Designing a minibinder against uridine phosphorylase

The site on uridine phosphorylase considered here poses a mixed chemical problem. It offers strands whose backbones need hydrogen-bond partners, nonpolar side chains that are best kept out of water, and charged groups that are costly to bury. A 73-residue minibinder has to accommodate all of these with one small fold. Every structure and binding effect described here is predicted by computer, and none is measured in a laboratory.

The target sequence is: MNETIVAEKRGEVVVPNRWEDGGHPIYEIEHLGKRLAFFHPGVGAPLAAGLLEEAIAFGCRKFVVCGGCGALDKSLTVGKLILVESAVRDEGVSYHYIQPGREIKTQPRALNALRSTLTRRGIPFVSGKTWTTDAPYRETQSMIDARRAEGCLTVEMEAASLLAVAQFRDVLLGQILYSGDDLSGDSWDTRGWQSRREVRESLFWLAADACLEM

The starting binder is: MKGILEEFFPDPPDGSTIVMEWSDVSNREDYVEYLARKAFGDASPEHRERVREFLDSSDMGLRKRMTLRLLGF

Backbone model:
């Protein structure tokens, strides 16, 4: 077997990054001979956008976001990761960063890099539009139907805001989502993923690879 | 076997993870110097200490002021 180019040391906390809701520490690891960092931005656009701004201020210029989402049409997303091509701006943060508009697109360079990584690794994915909402408890059937009609595949709470910050600060950011429906609360993964932990680990290393290849 | 995410998040959060390419600087003190030069124009002992305070602080006012300074505002 050829040389393994996997990070050998465990990550170290570089920045404790404490906010009033607790810590969002930035961890550093070595991966494929390069330095990577990662952190959990919490849930919701205001917090995630603020933490992204701090990461940009620290000098980071290339980002891959990975995380869960809700599927709006399971027939289109089941068994696949979702590569975010654009996001409907049903949130307030993006309007502080870029001109008013219905949606925001992932920058072509970031999108193409992620697509290339997923394709080369043979990972099933669909690419498309996500719905970014500030109000998950207002995801009524009427609103879901409207978002599906305009082409949204998924719903989540950060994508449009993070894309807006990245565009405003001239940094690269791409996003890969997985649907929580593929995990159905069962420890068995009928789509090749055995548990929520395994999905999160696989997605993390995929994001790490994509970030270095961007 | 215990993965890297499980080690750092023993009760893993339900939200996203942001992965990013990190600076070429190899350790915390070299990073403190980098940020001090970026924020203040030099890495004097005083400026380094202000960066260390920023990196470890939970004071949102201090964090905002330093973050905006590093962003060029």
């Amino acid at each position: 077997m050829n040389e393994t180019i996997v990070a050998e040391k465990r990550g170290e906390v570089v920045v404790p990054n404490r906010w009033e809701d607790g810590g969002h520490p930035i961890y550093e690891i070595e991966h494929l001979g390069k330095r990577l960092a990662f952190f959990h931005p919490g849930v919701g656009a205001p917090l995630a956008a603020g933490l992204l701004e701090e990461a940009i201020a620290f000098g980071c210029r290339k980002f891959v976001v990975c995380g869960g989402c809700g599927a709006l049409d399971k027939s289109l997303t089941v068994g696949k990761l979702i590569l975010v091509e654009s996001a409907v701006r049903d949130e307030g943060v993006s309007y502080h960063y870029i001109q008013p508009g219905r949606e925001i697109k992932t920058q072509p360079r970031a999108l193409n890099a992620l697509r290339s990584t997923l394709t080369r690794r043979g990972i099933p994915f669909v690419s498309g539009k996500t719905w970014t909402t500030d109000a998950p408890y207002r995801e009524t059937q009427s609103m879901i139907d409207a978002r599906r009609a305009e082409g949204c595949l998924t719903v989540e709470m950060e994508a449009a805001s993070l894309l807006a910050v990245a565009q405003f600060r001239d940094v690269l950011l791409g996003q890969i989502l997985y649907s929580g429906d593929d995990l159905s609360g069962d420890s068995w993964d009928t789509r090749g993923w055995q548990s929520r932990r395994e999905v999160r680990e696989s997605l993390f290393w995929l994001a790490a690879d994509a970030c270095l290849e961007m | 076997m215990k993965g890297i995410l499980e080690e750092f998040f023993p009760d893993p959060p339900d939200g996203s993870t942001i992965v990013m390419e990190w600076s070429d600087v190899s350790n915390r003190e070299d990073y403190v110097e980098y940020l001090a030069r970026k924020a203040f124009g030099d890495a004097s002992p005083e400026h380094r200490e202000r960066v260390r305070e920023f990196l470890d602080s939970s004071d949102m006012g201090l964090r905002k002021r330093m973050t905006l300074r590093l962003l060029g505002f």

The binder consists of a first helix, a strand that runs between target strands, and three further helices. Each trial makes one swap in the current lead, the best-ranked design so far, and is compared with it.

1. T17V changes a threonine on the binder's strand that touches target F38 and F204 and pairs its backbone with target C66. Introduced into the binder, the swap leaves predicted affinity about the same, and the starting design remains the current lead. Valine, similar in shape, keeps these contacts, which suggests that the hydroxyl adds little.

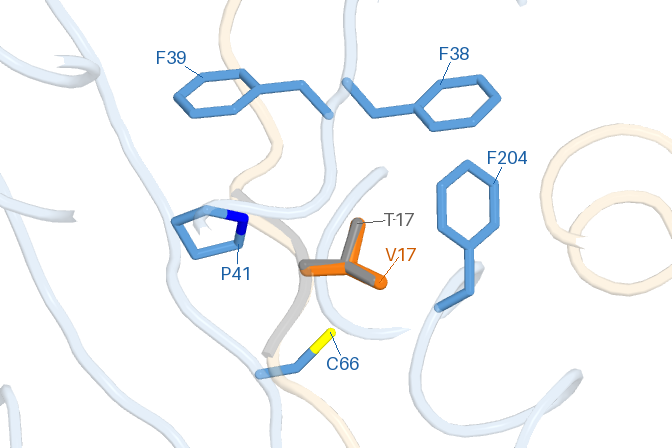
T17V is shown with the old side chain in gray, the new one in orange, and target residues including F38, C66 and F204 in blue. Only one of the repeated predictions is pictured each time, with dashes for its possible hydrogen bonds; the discussion ignores those that don't recur across predictions.

2. E21P replaces a strand glutamate that meets target K62 through a salt bridge and a backbone hydrogen bond. The sequence containing it is predicted to bind about as tightly, and is set aside. Proline gives up both bonds but rests against target K62, C211 and L212, so nonpolar contact may offset the loss.

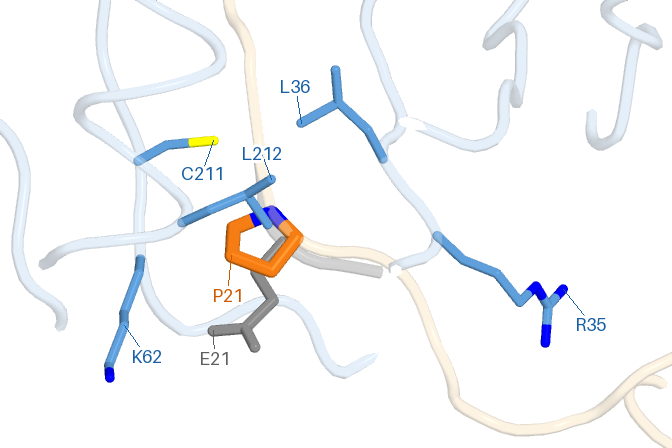
E21P is shown with target K62, C211 and L212.

3. T67R puts arginine in the fourth helix, where threonine lies against target E54. The prediction marks it as probably a worse binder, and threonine stays. The variant cannot be placed reliably on the target, so no contacts explain the result. Arginine beside a glutamate looks attractive, but it may be too bulky here.

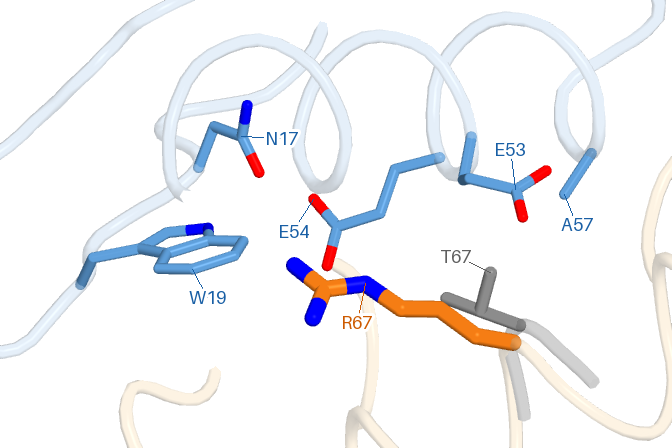
T67R is overlaid on the earlier design's pose, with target W19, E54 and A57.

4. L5N alters a first-helix leucine that touches target R200, E201 and F204. The swap conserves modelled affinity, and the current lead stands. Asparagine holds no lasting contact with the target, suggesting that this leucine contributes less than its position implies.

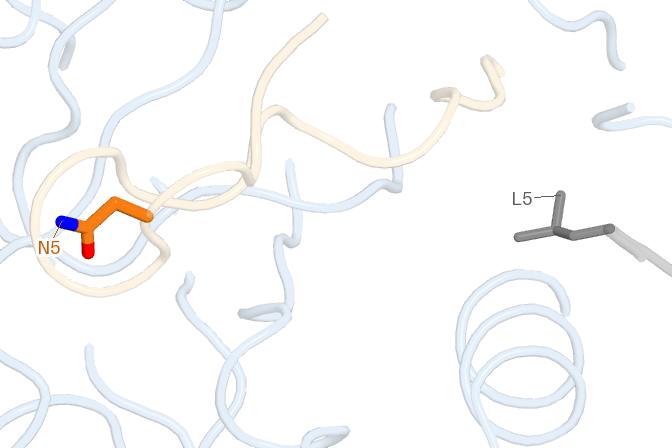
L5N is shown with the old binder overlaid on the new pose and no target residue near enough to draw.

5. S16D adds a charge just before the binder's strand, where serine touches target P41 and its backbone bonds to target H40. This sequence is expected to bind with much the same tightness and is not kept. Aspartate preserves those contacts and reaches target V65, but it also nears the negative target E158, so gain and repulsion may cancel.

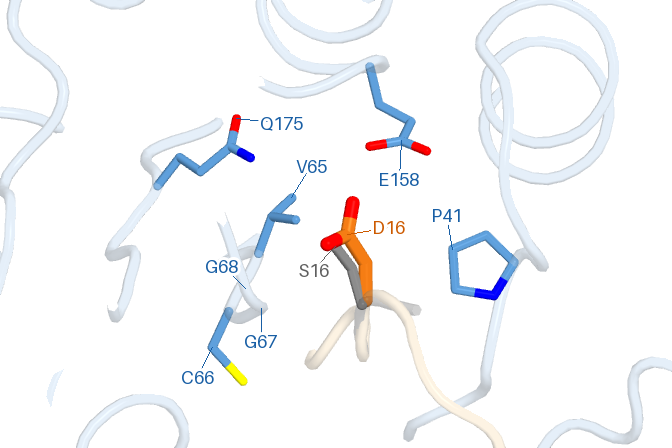
S16D is shown with target P41, V65 and E158.

6. E7V replaces a first-helix glutamate that has no consistent target partner. The computed verdict is a probably weaker binder, so glutamate stays. No trustworthy placement emerges to explain why. Valine suits helices less well than glutamate and removes a surface charge, either of which could matter.

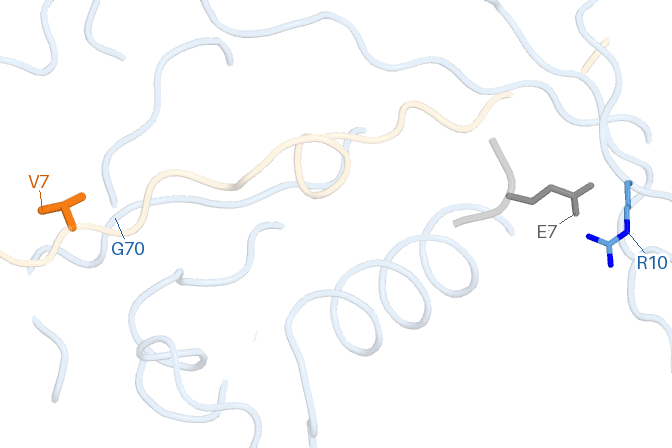
E7V is overlaid on the earlier design's pose, with target R10 and G70.

7. Y31F removes the hydroxyl from a second-helix tyrosine that leans on target F58 and hydrogen-bonds to its backbone. In the binder, this swap improves predicted affinity, and the variant becomes the current lead. The ring still meets target F58, while the backbone of binder D56 gains a bond to target R18. A plain ring may suit this nonpolar patch because a partly buried hydroxyl does not always repay the cost of leaving water.

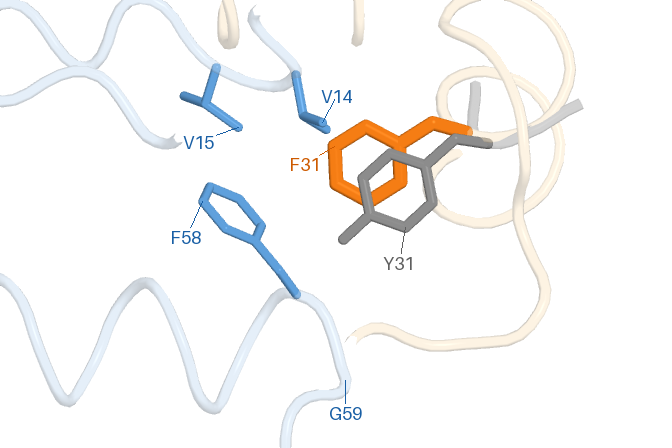
Y31F is shown with target V14, V15, F58 and G59.

8. M1L changes the binder's first residue, which makes no sustained contact with the target. The resulting sequence is predicted to bind about equally well, and methionine stays. Leucine finds no partner either, as might be expected at a loose chain end.

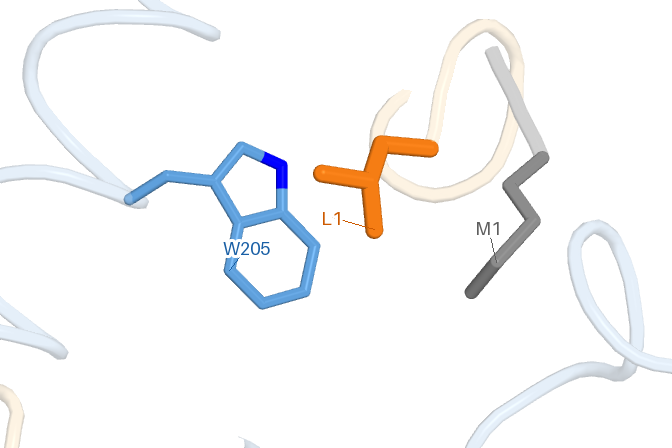
M1L is shown with target W205, the old binder overlaid on the new pose.

9. L35V shortens a second-helix leucine that presses against target F58. The prediction is a probably poorer binder, and the swap is dropped. Valine loses that contact, and although binder L70 now touches target F58, leucine's extra reach seems to matter.

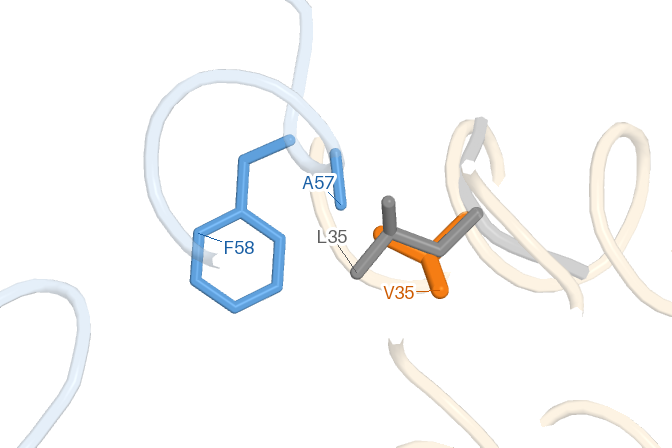
L35V is shown with target A57 and F58.

10. M60F puts a ring in the fourth helix, where methionine touches target W19 and E20. Computed affinity is essentially conserved, leaving the current lead in place. Phenylalanine keeps only the contact with target W19, which either nonpolar side chain apparently covers adequately.

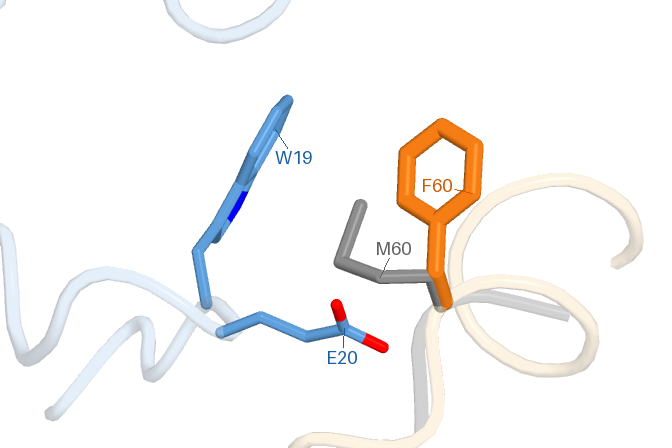
M60F is shown with target W19 and E20.

11. L55P replaces a third-helix leucine nestled against target V15 and F58. The sequence containing it is predicted to bind more loosely and is discarded. Proline keeps both contacts and adds backbone bonds to target N17 and R18, but binder D56 and S58 lose their hold on target R18. Proline lacks the amide hydrogen that a helix uses, so it may distort this stretch.

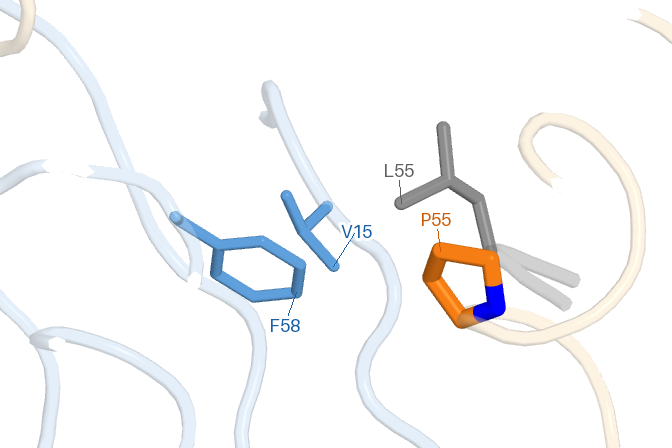
L55P is shown with target V15 and F58.

12. S57R enlarges a loop serine, between the last two helices, that only grazes target R18. It is predicted to be a far worse binder, and serine stays. Arginine finds no stable partner, the binder shifts, and its distant L5, E6 and F8 lose contacts with target F204, R197 and Y27, respectively. The loop may be unable to take a long, positive side chain without disturbing the wider fit.

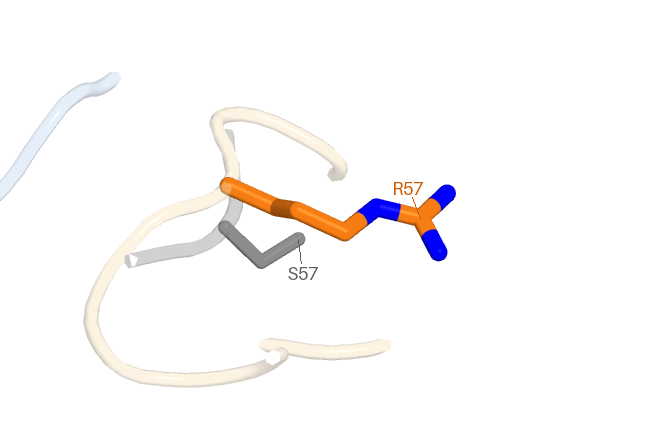
S57R is shown with no target residue near enough to draw.

13. S23P changes a loop serine just past the strand, which has no regular target contact in the current lead. Introduced here, the swap greatly improves predicted affinity and is carried forward alongside Y31F. Proline only brushes target R35, F58 and C60, while neighboring binder W22 gains contact with target V15 and some first-helix contacts lapse. A plausible reason is that proline stiffens the loop in a shape that seats the tryptophan well.

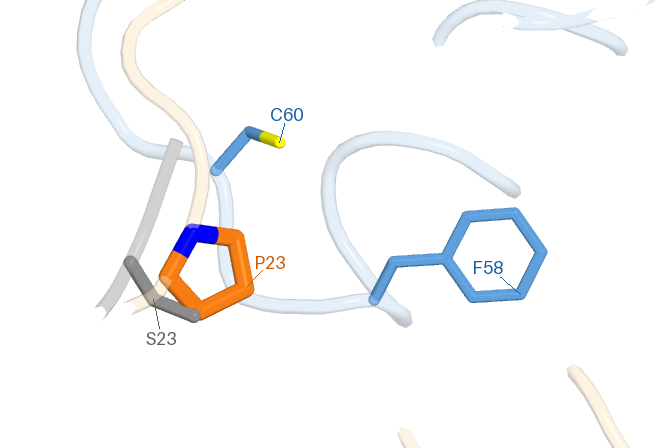
S23P is shown with target F58 and C60.

14. T17V returns in the updated binder, where the strand threonine still touches target F38 and F204 and pairs with target C66. The sequence is again predicted to bind with similar tightness, so threonine stays. Valine keeps the backbone pairing and target F38 but loses target F204, which binder I4 picks up, perhaps in compensation.

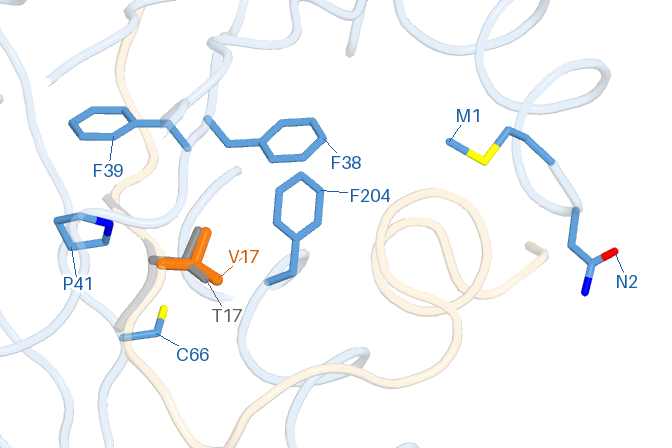
T17V is shown with target F38, P41, C66 and F204.

15. P12Q replaces a proline, in the loop before the strand, that lightly skims target R196 and R200. The prediction rates it as probably a better binder, and it joins the current lead. The new residue's backbone hydrogen-bonds to target H40, and binder I4 gains contacts with target I29, F38 and E201. Releasing proline's constraint may let the loop and first helix settle, so the benefit need not come from glutamine's side chain.

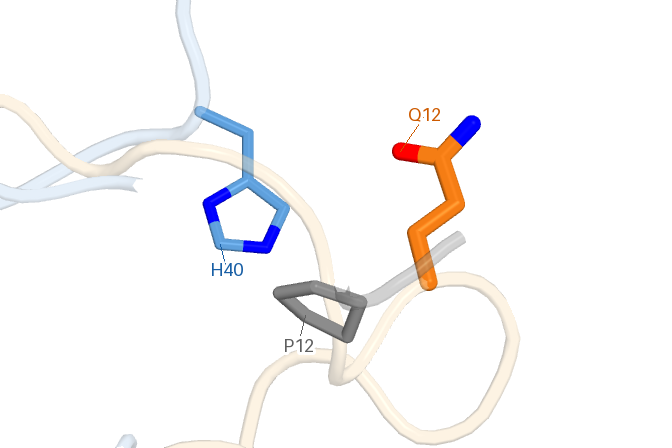
P12Q is shown with target H40, the old binder overlaid on the new pose.

16. L55R puts a charge in place of the third-helix leucine, which now rests on target F58. The swap compromises modelled affinity, and leucine stays. Arginine touches target P16 instead, and binder W22 loses target V15 and E28, despite gains elsewhere. Together with L55P, this suggests that the position needs a residue that is both nonpolar and comfortable in a helix.

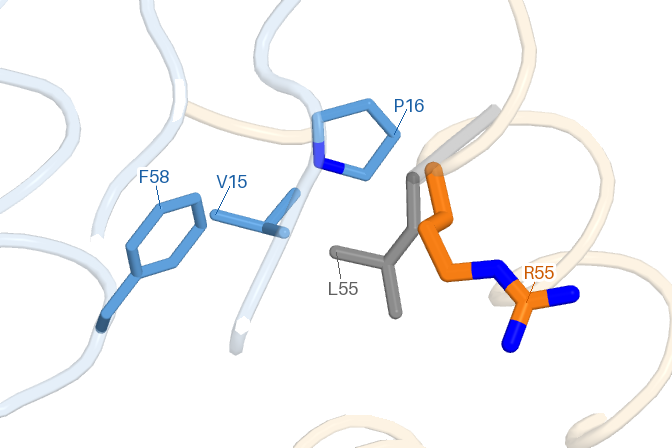
L55R is shown with target V15, P16 and F58.

The best design in the series carries P12Q, S23P and Y31F. It ranks far above the start in predicted binding, and its interface is modelled with confidence.

Its sequence is: MKGILEEFFPDQPDGSTIVMEWPDVSNREDFVEYLARKAFGDASPEHRERVREFLDSSDMGLRKRMTLRLLGF

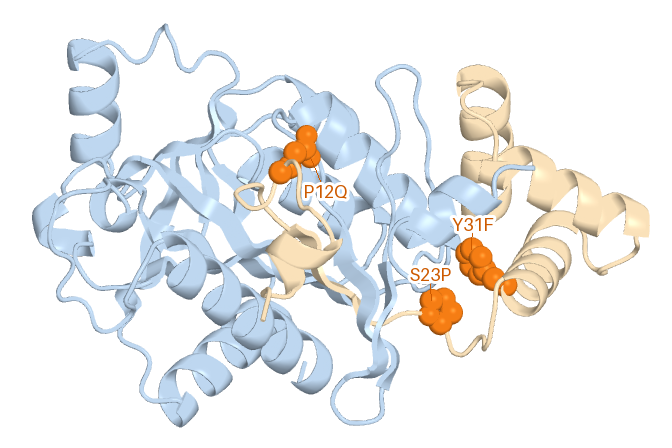
The whole final complex is shown with the target in pale blue, the binder in pale orange, and side chains that differ from the start as orange spheres.

What the predictions favor against this target is a paired strand flanked by nonpolar contacts. In the final model, binder residues 17 to 20 and W22 bond to the target's backbone, while binder I18, V19, M20 and W22 cover target residues such as F39, F204, F63 and F58. Binder I4, F8 and F9 add nonpolar contact around target Y27, I29 and F38. None of these nonpolar residues is swapped, so their importance is inferred from structure alone.

Around target F58, the predictions prefer phenylalanine at binder position 31 and leucines at 35 and 55. In the binder's loops, backbone behavior seems to count: proline is favored at 23, while glutamine outranks it at 12. Binder positions 1, 5, 16, 17, 21 and 60 tolerate the swaps tried, without clear gain. The changes to avoid, by these predictions, are valine at binder positions 7 and 35, proline at 55, and arginine at 55, 67 and especially 57.